Interviewer: What is the target?

Designer: A bacterial cysteine dioxygenase type I. The binder is a nanobody.

Interviewer: And the site?

Designer: A surface made mostly of strands and loops. All structures and binding outcomes here are computed, not measured.

Interviewer: The target sequence is: MEPMDANTSHEHLSGNAVTWPAELDALRADPRHHRLLFENEIVRVLDTLIQPGDITELHTHCFAAALYVVSWSDFIRYDEKGNVILDSRSLSKTPEPNTALWTSAIDPHRLRNVGTAPLHIISTELKLYHETV

The starting nanobody, numbered sequentially rather than by an antibody scheme, is: QVQLQESGGGLVQAGGSLRLSCAGSGRNSRYMSRAWFRQAPGKEREFVSSISYSGRSTVYRDSVKGRFTIARDNAANAVYLQMNSLKPEDTAVYYCAAEIPEFDYYYWGQGTQVTVSS

Folding the sequences together gives this model.
Amino acid sequence: MEPMDANTSHEHLSGNAVTWPAELDALRADPRHHRLLFENEIVRVLDTLIQPGDITELHTHCFAAALYVVSWSDFIRYDEKGNVILDSRSLSKTPEPNTALWTSAIDPHRLRNVGTAPLHIISTELKLYHETV
Amino acid sequence: QVQLQESGGGLVQAGGSLRLSCAGSGRNSRYMSRAWFRQAPGKEREFVSSISYSGRSTVYRDSVKGRFTIARDNAANAVYLQMNSLKPEDTAVYYCAAEIPEFDYYYWGQGTQVTVSS
Repeated sequence: MEPMDANTSHEHLSGNAVTWPAELDALRADPRHHRLLFENEIVRVLDTLIQPGDITELHTHCFAAALYVVSWSDFIRYDEKGNVILDSRSLSKTPEPNTALWTSAIDPHRLRNVGTAPLHIISTELKLYHETV
Repeated sequence: QVQLQESGGGLVQAGGSLRLSCAGSGRNSRYMSRAWFRQAPGKEREFVSSISYSGRSTVYRDSVKGRFTIARDNAANAVYLQMNSLKPEDTAVYYCAAEIPEFDYYYWGQGTQVTVSS
């Protein structure tokens, strides 16, 4: 544990995050596949559901998040130029339903469900404040 | 499969500089967020810095911000950590890691030793 101020012994991170245009946020850019479940000043909880064969609009997730996997399906992720940047079918591990994962913020992308099951994930996004010491 | 190889470690006096490199190879490694972690003897591995695959978003551990700079060259499939104003407490094995979003840091290099003498 790194040293902290008198209030807590917390590990703090800081960085130069790029602020993407607000219209690219998942809720605004791709409301067909992203639904807001809860929000306060600390977290934003999204319900992401992408049916087999569907592809999202170009969008970003500007916060890191804890993910709960309701249902997993294989996907292809494309960057803003249309390049394939990940094909999940090539990975040796597949998340199981009812497990949790972590993700960093994701730059603008499209996601296509190429599997036979819904891709269904609940994400708790962290609306972080960085404490600089 | 993705493979990561660190280089550029060594022995340096306090106040000095080193530049670490992380060469990536394998399918789609150029499209992964990259990070540097470090581990000192007897301590837990700790996050140092990360950079998104586009290069536009970076994160630093507070204790290195202003002294360390992460950068990437996607044409070379490489990530760099410029370490300035090095301190003895920066002594550690430094690891390069690549993240697959929704899969955490999935691929790891073998590490390169950095030793900062007082």

Before I order the nanobody substitutions Asn28→Lys and Ile100→Val together, do they hurt predicted binding?

Designer: Yes, it suffers. The positions lie in CDR1 and CDR3, but neither the start nor this mutant docks convincingly, so no contacts explain why. The start remains the running best.

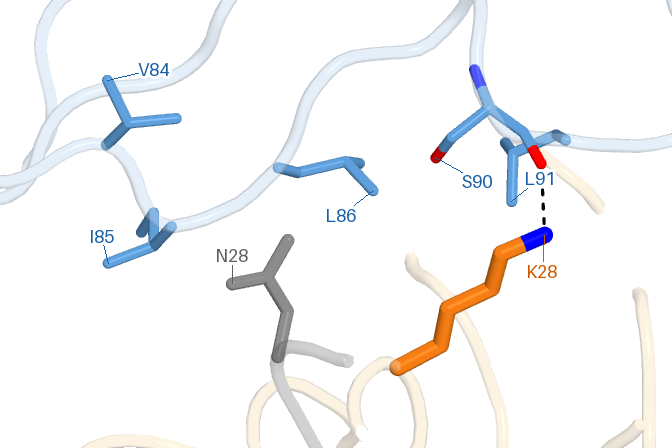
Asn28→Lys near target Val84, Ile85 and Leu86, with the old side chain gray, the new one orange and target residues blue. Only one of the repeated predictions is pictured each time, with dashes for its possible hydrogen bonds; the text goes by what most predictions agree on, which may be fewer bonds.

Interviewer: Would Tyr31→Arg make a stronger or weaker binder?

Designer: Weaker, by prediction. An aromatic ring in CDR1 becomes a flexible positive charge, but the placement is still too uncertain to interpret. It is dropped.

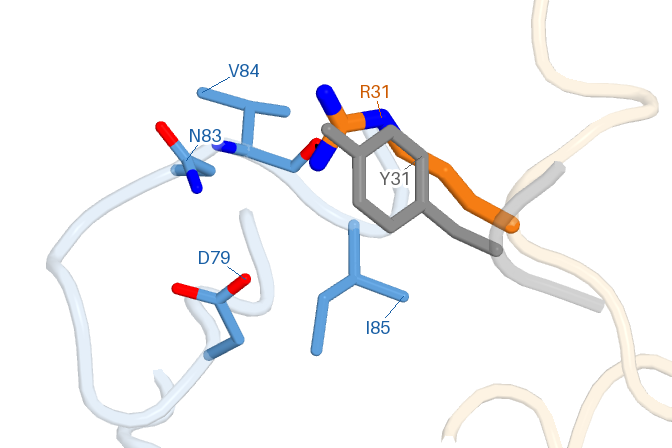
Tyr31→Arg near target Asp79, Val84 and Ile85.

Interviewer: Which direction does predicted binding move with Asn28→Tyr and Phe103→Val?

Designer: Sharply upward, and a well-defined complex emerges. Tyr28 lies along the target's Val84, Ile85, Leu86 and Asp87, while Val103 in CDR3 nestles against its Trp72, Phe75 and Leu91. Both plausibly bury hydrophobic surface, though their shares can't be separated. This becomes the running best.

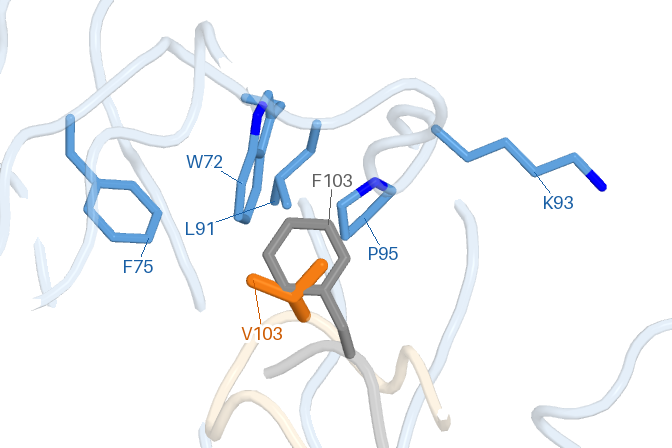
Phe103→Val near target Trp72, Phe75 and Leu91.

Interviewer: Asp104→Gly: keep or toss?

Designer: Keep; predicted binding improves. The contacts don't explain it: this CDR3 aspartate rests against target Leu101, glycine only grazes Leu101 and Trp102, and the nanobody loses backbone hydrogen bonds to target Asn16. Perhaps removing a charge beside hydrophobic residues helps, or glycine relaxes the loop.

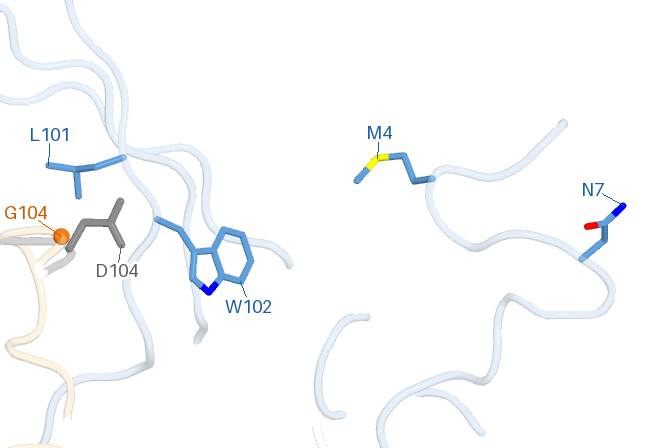
Asp104→Gly near target Leu101 and Trp102.

Interviewer: Would Tyr53→Leu help or hurt?

Designer: Hurt, in the prediction. Tyr53 in CDR2 makes a backbone hydrogen bond to target Asp107, whereas leucine merely brushes Asp107 and Ile85. Leucine has the same backbone atoms, so the loop probably shifts. Tyrosine stays.

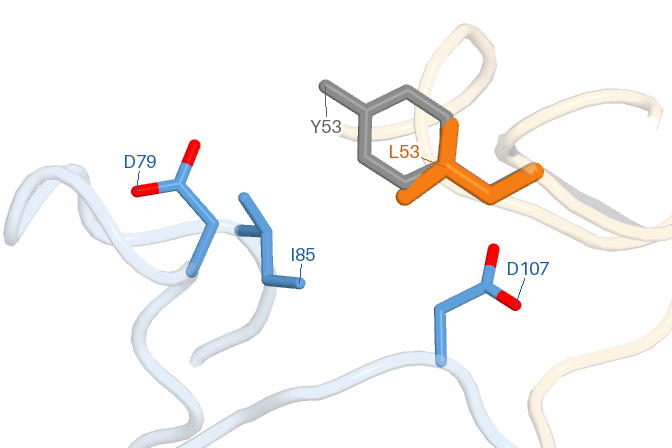
Tyr53→Leu near target Ile85 and Asp107.

Interviewer: How does Ile100→Val alone change predicted affinity?

Designer: It probably leaves it unchanged. Both side chains meet target Leu86 and Leu91, so one less carbon seems tolerable. Hydrogen bonds to target Asn16 return without evident benefit, and the running best keeps isoleucine.

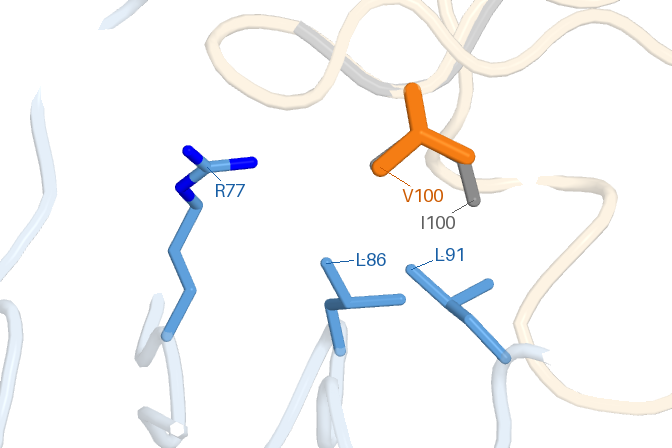
Ile100→Val near target Leu86 and Leu91.

Interviewer: Before Ser33→Thr goes on the order sheet, is it expected to hurt binding?

Designer: No, it helps. Serine in CDR1 hydrogen-bonds to target Ser104. Threonine preserves that bond and also fits closely against the same residue, probably thanks to its extra methyl group. Thr33 joins the running best.

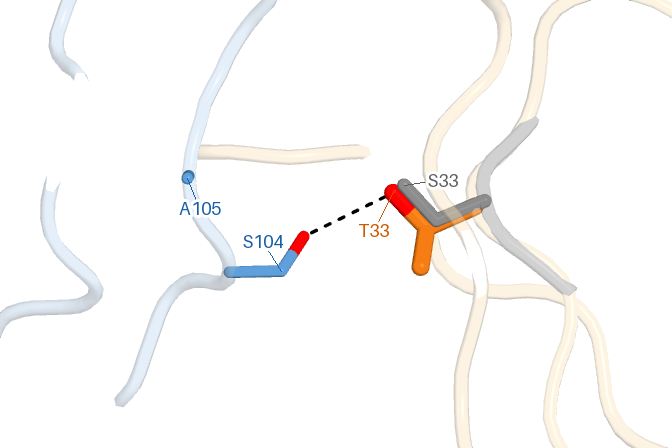
Ser33→Thr near target Ser104 and Ala105.

Interviewer: With Val59→Lys and Ile100→Thr, is the mutant stronger or weaker?

Designer: Predicted weaker. Val59 in CDR2 skims the target's Leu13 to Gly15 and Tyr129, while lysine leans on Gly15 and Glu131. Thr100 holds target Leu86 but loses Leu91, and the nanobody's Thr33 fits less snugly. A hydroxyl may suit those leucines poorly, but either substitution could be responsible. Neither is kept.

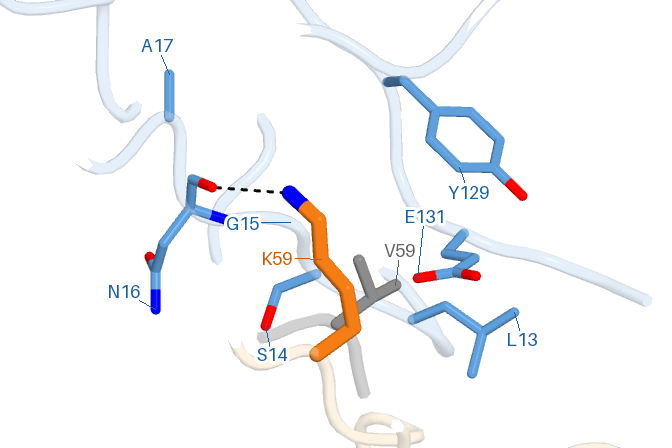
Val59→Lys near target Leu13, Gly15, Tyr129 and Glu131.

Interviewer: Which way does Thr58→Ser move binding?

Designer: Nowhere; the prediction stays about flat. In the running best, this CDR2 threonine hydrogen-bonds to target Asn16, including backbone to backbone. Serine makes no lasting contact, which suggests those bonds contribute little. Threonine stays.

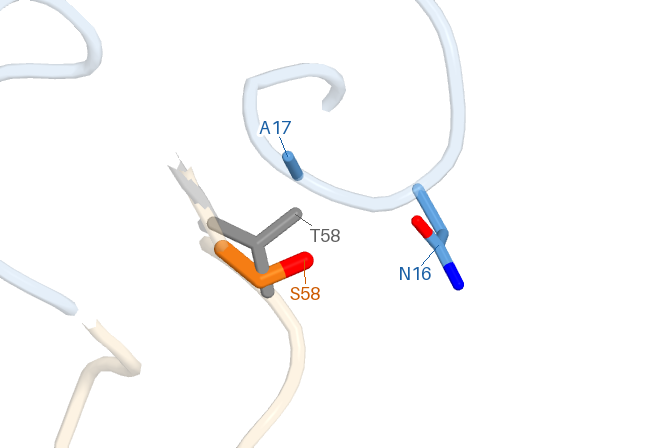
Thr58→Ser near target Asn16 and Ala17.

Interviewer: Thr33→Ser with Val103→Phe: keep or toss?

Designer: Toss; predicted binding worsens greatly. Ser33 loses the hydrogen bond and close fit with target Ser104. Phe103 touches the same target residues as valine: Trp72, Phe75, Leu91 and Pro95. The nanobody's Tyr106 gains bonds to target Ser92, but CDR2 lets go of target Asp107. The larger ring may displace the nanobody, although losing Thr33 probably costs something too.

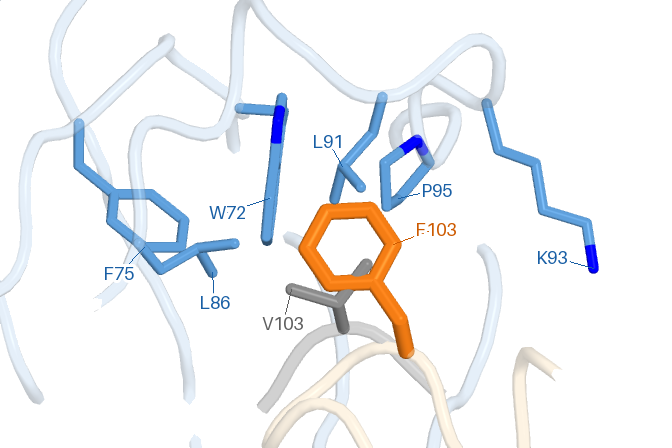
Val103→Phe near target Trp72, Phe75, Leu91 and Pro95.

Interviewer: Would Thr58→Gln and Tyr105→Phe help or hurt?

Designer: Neither, really, by prediction. Gln58 gives up the bonds to target Asn16, again at no apparent cost. Phe105 in CDR3 lies against target Lys93 just as tyrosine does, so the hydroxyl looks dispensable. The running best is unchanged.

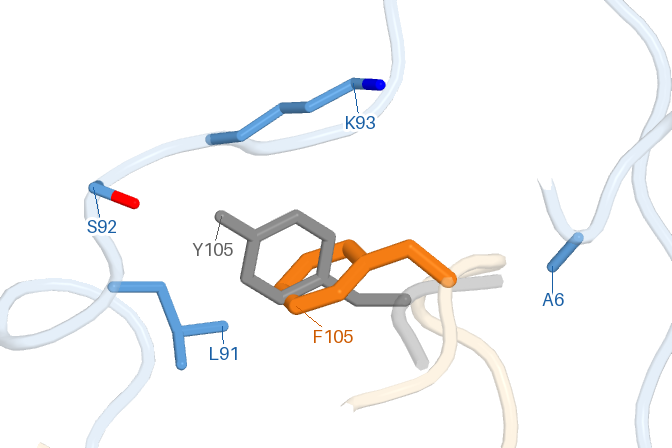
Tyr105→Phe near target Leu91, Ser92 and Lys93.

Interviewer: How does Tyr53→Leu change affinity now that Thr33 is present?

Designer: It is predicted to stay about the same. This time leucine retains the backbone bond to target Asp107, although the nanobody's Ser54 loses some contact there. Both leucine results suggest that the bond matters more than the ring. Tyrosine is retained.

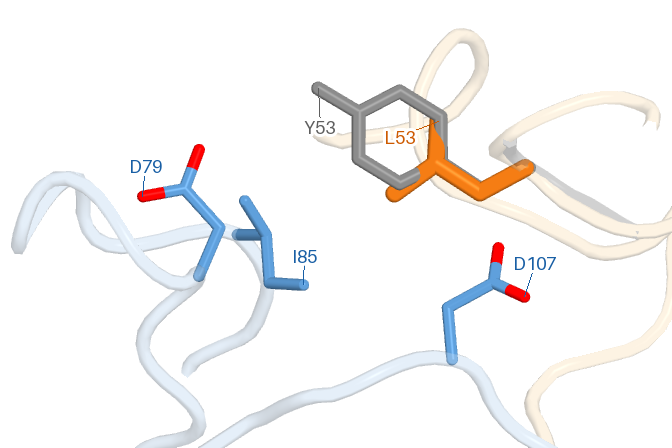
Tyr53→Leu near target Asp79, Ile85 and Asp107.

Interviewer: Before I order Tyr53→His with Tyr107→Pro, does the pair hurt predicted binding?

Designer: Yes, severely. The nanobody's His53 and Ser52 both lose their hydrogen bonds to target Asp107, and Thr33 leaves target Ser104. In CDR3, the nanobody's own position 107 gives up a light touch on target Leu91, and other contacts rearrange. Proline may reshape that loop, but histidine could share the blame. Both are dropped.

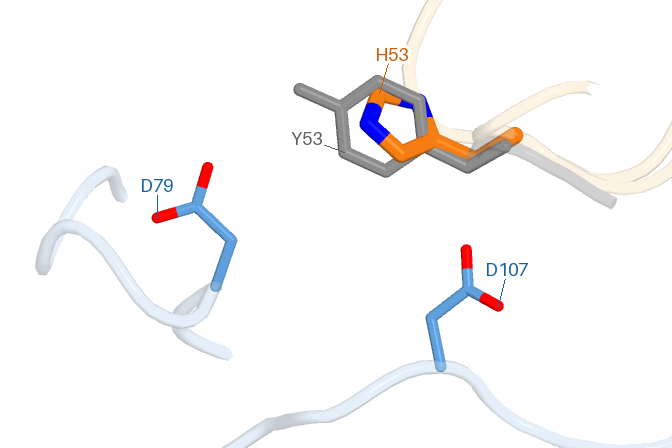
Tyr53→His near target Asp79 and Asp107.

Interviewer: Do Tyr28→Arg and Glu102→Asp give a stronger or weaker binder?

Designer: Much weaker, as modelled. Arg28 trades the broad contact with target Val84 through Asp87 for a hydrogen bond to Ser90. Asp102 in CDR3 keeps the salt bridge to target Arg77 and the backbone bond to Thr103, but no longer reaches Leu67 and Ile106. Both sacrifice hydrophobic contact, a likely cause, and neither is kept.

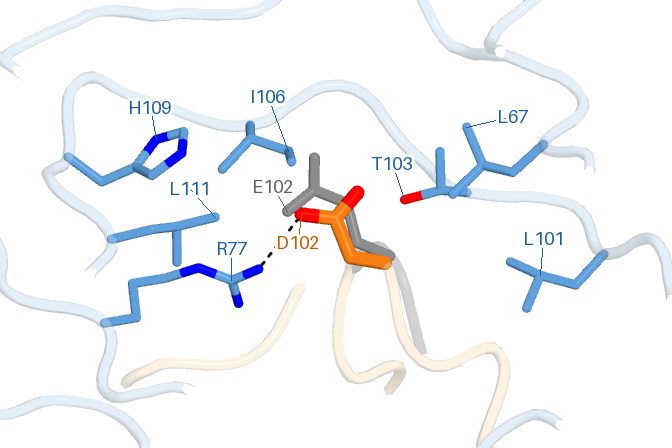
Glu102→Asp near target Leu67, Arg77, Thr103 and Ile106.

Interviewer: Which direction does binding move with Tyr28→Arg and Val59→Met?

Designer: Downward, by prediction. Arg28 again abandons tyrosine's patch for target Ser90, while Met59 exchanges valine's faint contacts for target Ala64. The nanobody's Tyr53 gains contact with target Ile85 and Asp107, yet the mutant still falls short. Arg28 is the shared suspect, though it never appears alone. The running best stands.

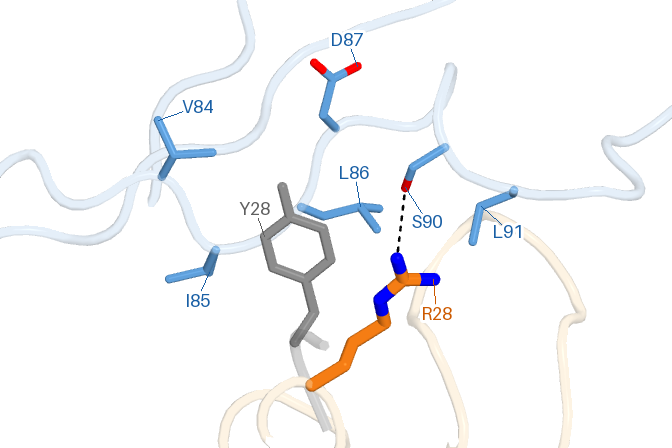
Tyr28→Arg near target Val84, Ile85, Leu86, Asp87 and Ser90.

Interviewer: Which design comes out best overall?

Designer: The one carrying Asn28→Tyr, Ser33→Thr, Phe103→Val and Asp104→Gly. It has a confidently modelled interface and is predicted to bind far better than the start.

Its sequence is: QVQLQESGGGLVQAGGSLRLSCAGSGRYSRYMTRAWFRQAPGKEREFVSSISYSGRSTVYRDSVKGRFTIARDNAANAVYLQMNSLKPEDTAVYYCAAEIPEVGYYYWGQGTQVTVSS

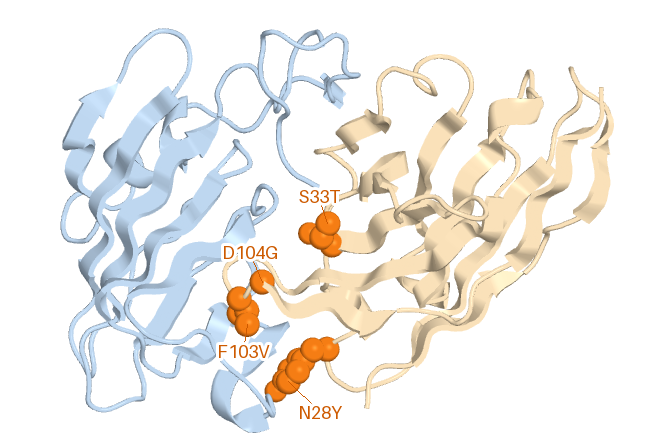
The whole final complex, with the target pale blue, the nanobody pale orange and side chains that differ from the start as orange spheres.

Interviewer: What does this target want from a binder?

Designer: The predictions favor well-fitted hydrophobic contacts: tyrosine at nanobody position 28 along target Val84 to Asp87, isoleucine or valine at 100 against Leu86 and Leu91, and compact valine at 103 beside Trp72 and Phe75. Glycine is preferred to aspartate at 104.

For polar contacts, they favor threonine at 33 against target Ser104, glutamate at 102 reaching both Arg77 and its hydrophobic neighbors, and CDR2 residues 52 to 54 hydrogen-bonding to Asp107. The nanobody framework also engages target Glu11 to Ser14, though no substitution tests those contacts directly. Position 58 looks tolerant, and either tyrosine or phenylalanine serves at 105.

With the caveat that these come from paired substitutions, the predictions argue against a positive charge at nanobody position 28, threonine at 100, a shorter acid at 102, a bulky ring at 103 and proline at 107. They also disfavor changes that pull CDR2 away from the target's Asp107.